# Side-chain substitutions in a nanobody designed against a glycine cleavage H protein

The target is a probable glycine cleavage system H protein from Candidatus Methanomassiliicoccus intestinalis. The site spans several strands, adjoining loops and a helical stretch, and mixes acidic side chains with nonpolar ones.

Target sequence: MADGNEVRDDRYYSKTHEWILIEGDTAKIGMTDYAQEQMSELVYAELPAVGKKYQQGDLFGQVESIKTVAAVNCPADCEVMEINSEIMNDPLIINQSPYDKGWFAVVKIDKPDLSNLLNPEEYRKHIGL

Starting nanobody: QVQLVESGGGLVQAGGSLRLSCAASGYTSSIVVFGWFRQAPGKEREGVAAMNVGNGRALYADSVKGRFTISRDKGKNTVYLQMDSLKPEDTATYYCAARVGWEGFLGGLHWGQGTQVTVSS

Computed backbone of the complex, before any changes:
Amino acid sequence: MADGNEVRDDRYYSKTHEWILIEGDTAKIGMTDYAQEQMSELVYAELPAVGKKYQQGDLFGQVESIKTVAAVNCPADCEVMEINSEIMNDPLIINQSPYDKGWFAVVKIDKPDLSNLLNPEEYRKHIGL
Amino acid sequence: QVQLVESGGGLVQAGGSLRLSCAASGYTSSIVVFGWFRQAPGKEREGVAAMNVGNGRALYADSVKGRFTISRDKGKNTVYLQMDSLKPEDTATYYCAARVGWEGFLGGLHWGQGTQVTVSS
């Protein structure tokens, strides 16, 4: 039944396979289990710049596997407060734990626009579950 | 600008070994990944091996795991591909590649000119 396409019920998703976990005026951002499985093992993750502001849809980061490079697009307007140095040192953490240890950044948000994001059930439909 | 020059290709019998070298020069400090690709006539170029510059971790295509090893000599800024137990299927032009990264962006690959590897039966 399950084959690595986990979807968590506590966060929002983009159509381009990013997740955002909102807790008040901050959030964590990462890539989904579906996206990491499509990429296979990652060799490198290039993260956003601390202190930089991004708009929804901006290129937020990129990841590289032996096969290809994929964009990680910013899911909501934000300012980067912290990046996850552990995935810079070991990108396989993203493959192993995309929702927990594999987060990309902690960001500051102000009234994020959720209208272009998917709830967990909409995201399940988006990836064919 | 990054320049890459491959060497070490040639003709080898099946079961033999070759070591490819790639000398990198120019603005190399922003390189985040080194890779080796190959392209056989009539086929698409495919990734063979990649190395994360910061931690030295290597990944390989399934077709070469256990036979090929990517390594790096930091003092000469040279990347190697040791190819053991070569098969006729490994016949291709081999390319060294480098990826530059900066603040959320990965650049396009910088390519060498390629070196031919021919594995005879």

All structures and changes in binding come from computation, not experiment. Residues are numbered sequentially along each chain, without an antibody numbering scheme.

At the start, the nanobody's CDR1 rests on target Val43, Tyr44 and Glu64. CDR2 runs from Glu41–Val43 to Asn89–Leu92, and CDR3 reaches Glu46, Gln62 and Glu64. Each candidate is compared with the parent sequence, the best design up to that point.

## 1. Position 103

With proline in place of Glu103 in CDR3, the candidate is a poorer predicted binder. The glutamate hydrogen-bonds through its backbone to target Glu46 and lies against Ala49, whereas proline only grazes Glu46 and Leu47. Binder Trp102 and Leu106 also lose backbone hydrogen bonds, suggesting that the rigid ring, which lacks an amide hydrogen, disturbs the loop.

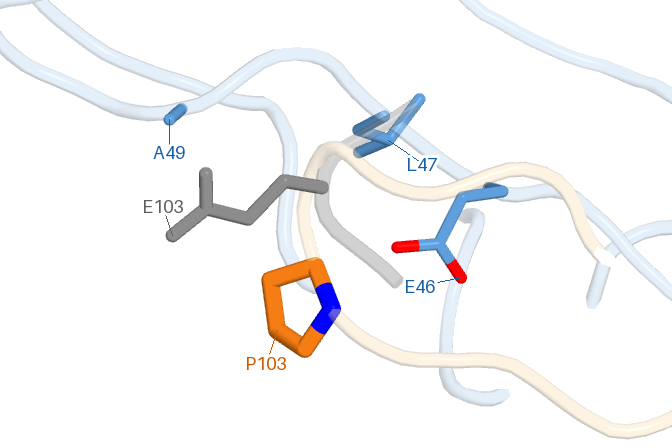
Proline in place of Glu103 beside target Glu46, Leu47 and Ala49, with the old side chain gray, the new one orange and target residues blue. Dashes in these pictures mark polar contacts in a single prediction; only those that persist from model to model count as bonds in the text.

## 2. Position 32

Methionine in place of Val32 in CDR1 makes the modelled interaction much weaker. Valine sits against target Tyr44, while the methionine candidate has no reliable placement on the target. The longer side chain may not fit beside the aromatic ring.

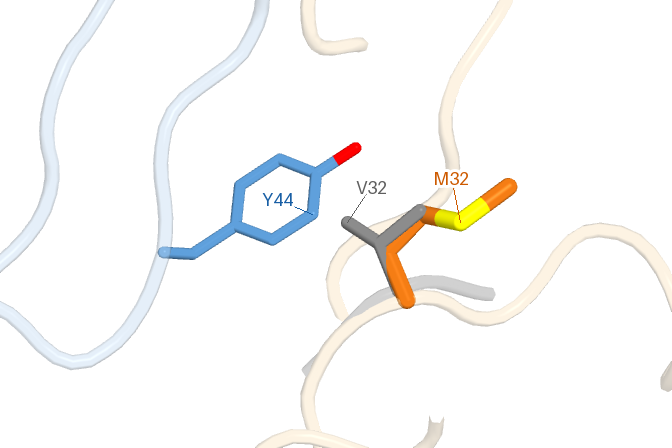
Methionine in place of Val32, with target Tyr44.

## 3. Position 101

Arginine in place of Gly101 in CDR3 comes out ahead in the prediction. Glycine hardly reaches target Glu46, but arginine lies along it and forms a salt bridge. This charge pairing appears to outweigh the lost contacts of binder Val33 with Glu64, Ala50 with Val43, and Trp102 with Glu46. The candidate becomes the parent sequence.

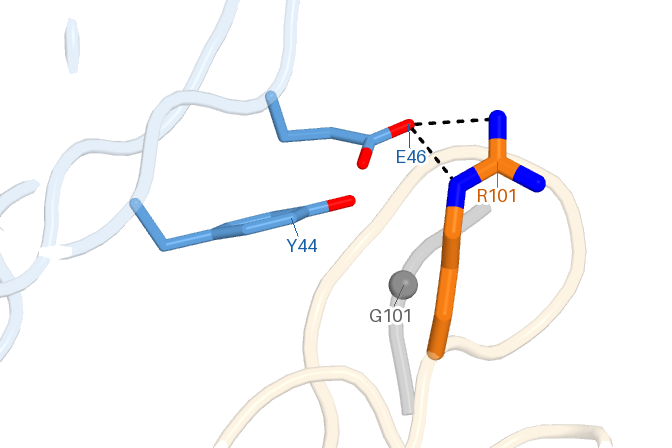
Arginine in place of Gly101, with target Tyr44 and Glu46.

## 4. Positions 51 and 99

Leucine in place of Met51, together with tyrosine in place of Arg99, gives a far poorer predicted binder. Position 51 goes from brushing target Val43 to having no consistent contact. Tyrosine still touches target Glu64 and hydrogen-bonds to the Ser65 backbone, but cannot reproduce the arginine's salt bridge. Binder Leu106 also stops packing against Tyr44 and Gln62. The lost charge is a plausible cause, though neither substitution is tested alone.

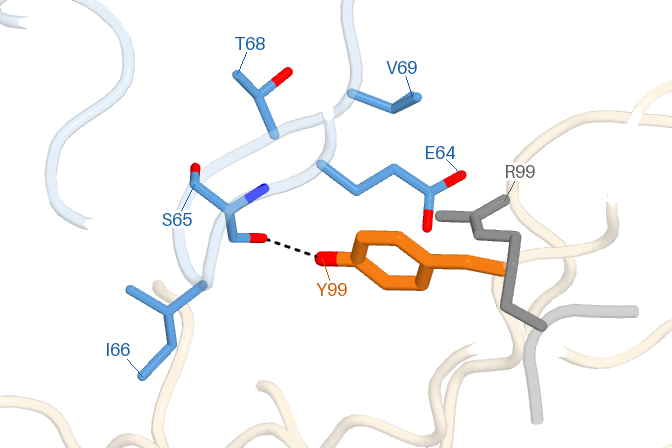
Tyrosine in place of Arg99, with target Glu64, Ser65, Ile66, Thr68 and Val69.

## 5. Positions 55 and 106

The modelled interaction gets weaker with isoleucine in place of Asn55 and phenylalanine in place of Leu106. Isoleucine gives up the hydrogen bond to the target Asn89 backbone and sets a nonpolar group against charged Asp90. Phenylalanine keeps its hold on target Gln62 but leaves Tyr44 for Leu59 and Val69–Ala71. The broader contact does not yield a net gain, and either substitution could be responsible.

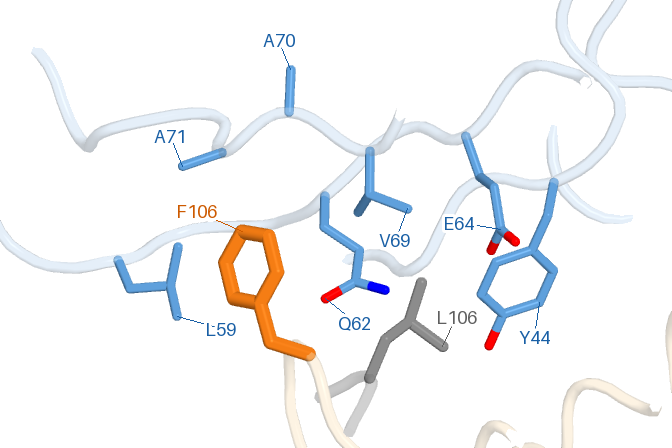
Phenylalanine in place of Leu106, with target Tyr44, Leu59, Gln62, Glu64 and Val69–Ala71.

## 6. Position 52

Alanine in place of Asn52 in CDR2 comes out behind in the prediction. Asparagine hydrogen-bonds to the backbone of target Val43, which the methyl group of alanine cannot do. No other contact changes, so that bond is the likely explanation.

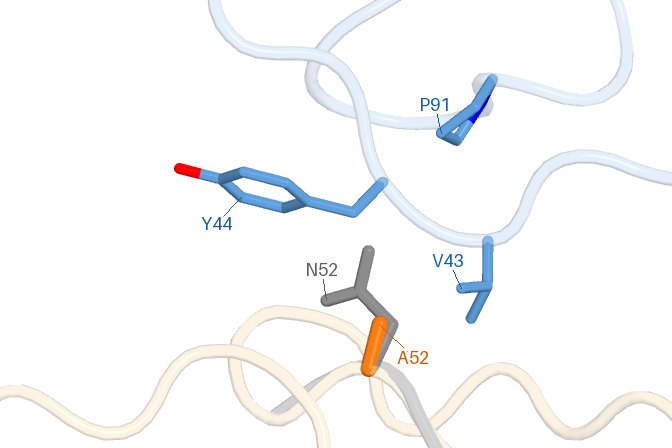
Alanine in place of Asn52, with target Val43, Tyr44 and Pro91.

## 7. Position 55

A candidate with aspartate in place of Asn55 is a much poorer predicted binder. The parent's asparagine bonds to the target Asn89 backbone, whereas this candidate settles into no trustworthy complex. Aspartate is similar in size, but it lacks the amide donor and would bring a negative charge near target Asp90, both probable liabilities.

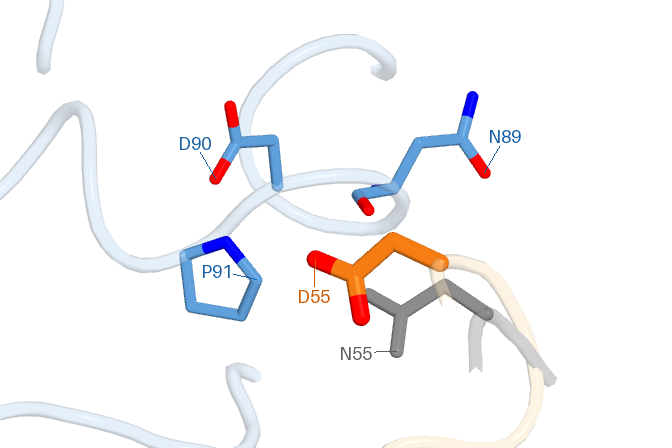
Aspartate in place of Asn55, with target Asn89, Asp90 and Pro91.

## 8. Positions 32 and 50

With proline in place of Val32 and lysine in place of Ala50, the modelled interaction gets stronger. Proline contacts target Tyr44 as valine does. Alanine only skims target Val43 and Ile66, but lysine extends along Glu64 and Ile66, forming a salt bridge with Glu64 and a hydrogen bond to the Ser65 backbone. Binder Val33 regains contact with Glu64, while Arg99 keeps only its salt bridge there. Both substitutions enter the parent sequence.

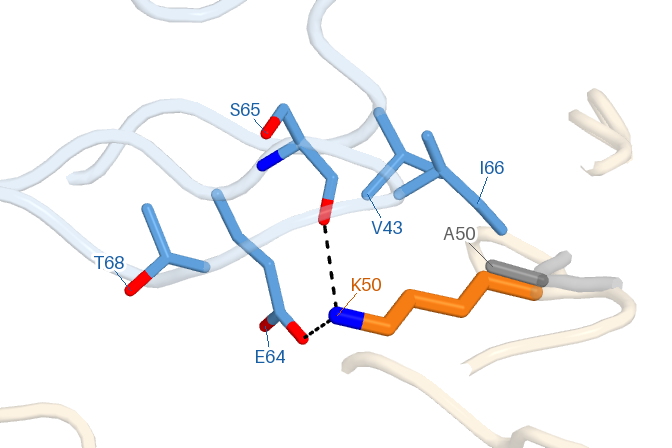
Lysine in place of Ala50, with target Val43, Glu64, Ser65, Ile66 and Thr68.

## 9. Position 32

Valine in place of Pro32, a return to the starting residue, gives a better predicted binder. Both side chains lie against target Tyr44, so the contacts do not explain the difference. The reversal does show that the previous gain belongs to Lys50. This candidate is the new parent sequence.

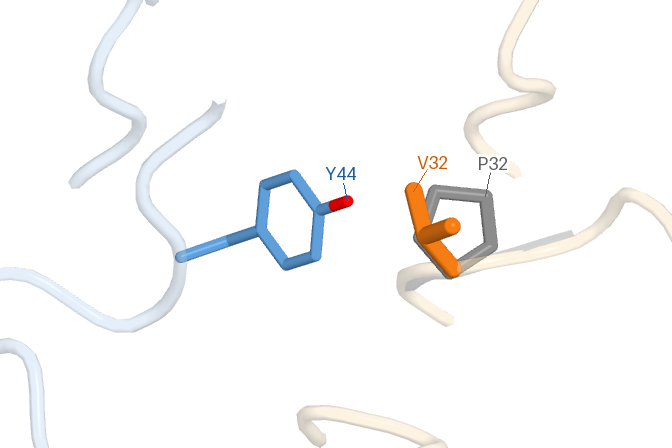
Valine in place of Pro32, with target Tyr44.

## 10. Position 50

Serine in place of Lys50 falls far behind in the prediction. The salt bridge to target Glu64 and the bond to Ser65 disappear, leaving only slight contact with Val43 and Ile66. Polarity alone seems insufficient without the reach and charge of lysine.

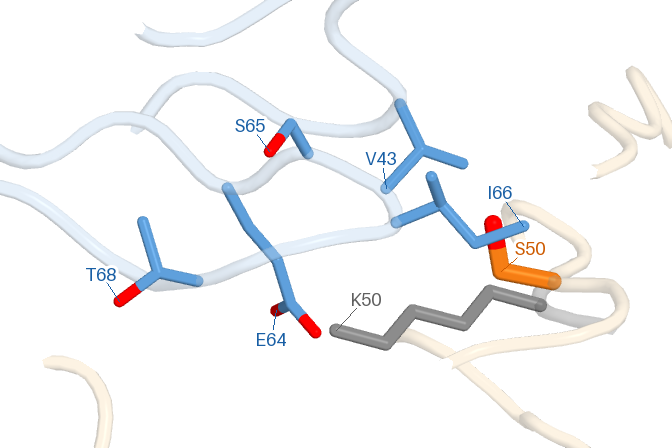
Serine in place of Lys50, with target Val43, Glu64, Ser65, Ile66 and Thr68.

## 11. Position 106

Isoleucine in place of Leu106 leaves the modelled interaction essentially unchanged. Both isomers pack against target Tyr44 and Gln62 and hydrogen-bond to Gln62 through their backbone, so the branching point appears unimportant. The parent sequence keeps leucine.

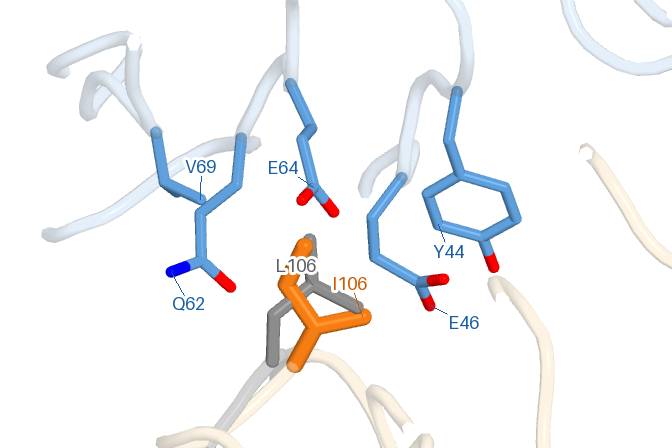
Isoleucine in place of Leu106, with target Tyr44, Glu46, Gln62, Glu64 and Val69.

## 12. Positions 50 and 55

Combining valine in place of Lys50 with glutamate in place of Asn55 produces a far poorer predicted binder. Valine fits against target Val43 and Ile66 but forfeits the polar links to Glu64 and Ser65. Glutamate loses the bond to target Asn89, and binder Arg57 trades its Asp90 salt bridge for a hydrogen bond to the Leu42 backbone. Both substitutions make the binder more negative against an acidic surface, and their effects cannot be separated.

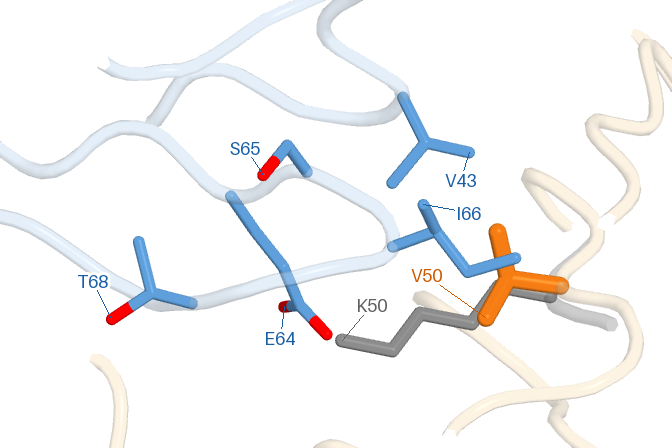
Valine in place of Lys50, with target Val43, Glu64, Ser65, Ile66 and Thr68.

## 13. Positions 50 and 52

Histidine in place of Lys50 and phenylalanine in place of Asn52 together leave the modelled interaction much weaker. The parent residues bond to target Glu64, Ser65 and Val43, but no dependable complex emerges for the candidate. Histidine is shorter than lysine and mostly neutral, and phenylalanine is bulky and cannot make the asparagine's hydrogen bond. Either might account for the loss.

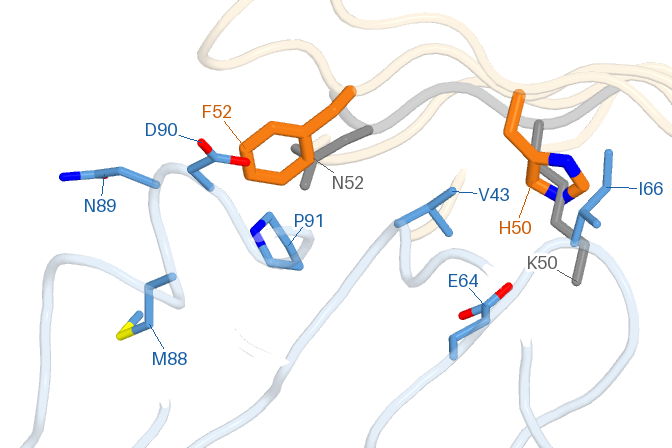
Histidine in place of Lys50 and phenylalanine in place of Asn52, with target Val43, Glu64, Ile66 and Met88–Pro91.

## 14. Position 57

Leucine in place of Arg57 in CDR2 comes out about level in the prediction. Arginine pairs with target Asp90 and touches Leu92, while leucine nestles against Val43, Pro91 and Leu92. Binder Lys50 also gains contact with Val43, and binder Lys65 forms a salt bridge with target Glu41. These gains may offset the lost ion pair. The parent sequence retains arginine.

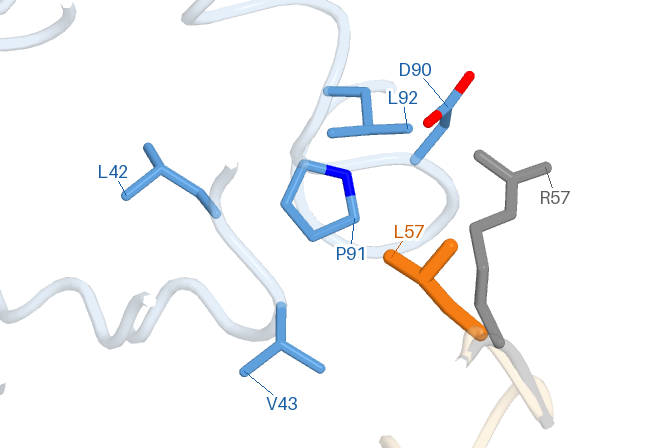
Leucine in place of Arg57, with target Leu42, Val43 and Asp90–Leu92.

## 15. Positions 99 and 101

With alanine in place of Arg99 and threonine in place of Arg101, the candidate comes out far behind in the prediction. The arginines form salt bridges with target Glu64 and Glu46, respectively, and without them the binder's position is uncertain. Removing both charges probably leaves CDR3 poorly anchored, though each one's share is unknown.

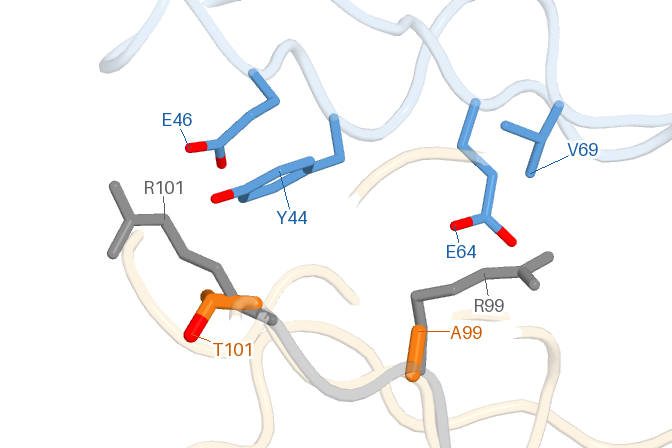
Alanine in place of Arg99 and threonine in place of Arg101, laid onto the earlier design's pose, with target Tyr44, Glu46, Glu64 and Val69.

## What the predictions favor

The best design is candidate 9, which has lysine in place of Ala50 and arginine in place of Gly101. It is a far better predicted binder than the starting nanobody, and its interface is modelled with confidence.

Final nanobody: QVQLVESGGGLVQAGGSLRLSCAASGYTSSIVVFGWFRQAPGKEREGVAKMNVGNGRALYADSVKGRFTISRDKGKNTVYLQMDSLKPEDTATYYCAARVRWEGFLGGLHWGQGTQVTVSS

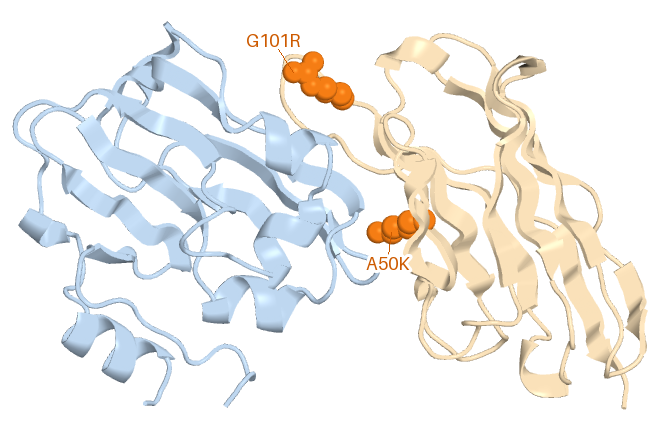
The final complex, with the target pale blue, the binder pale orange and the side chains that differ from the start as orange spheres.

The predictions favor long, positively charged side chains facing the target's glutamates: binder Lys50 and Arg99 at Glu64, and Arg101 at Glu46. They also favor asparagine at binder positions 52 and 55, bonding to the backbone of target Val43 and Asn89.

Modest nonpolar residues complete the interface. Binder Val32 and Val33 cover target Tyr44, binder Leu59 lies over Glu41–Val43, and binder Phe105 meets the target's Leu59. Binder position 106 accepts leucine or isoleucine, and position 57 accepts arginine or leucine.

The predictions argue against methionine or proline at binder position 32, proline at 103, an acidic residue at 55, and substitutions that remove the positive charges or hydrogen bonds at positions 50, 52, 99 and 101.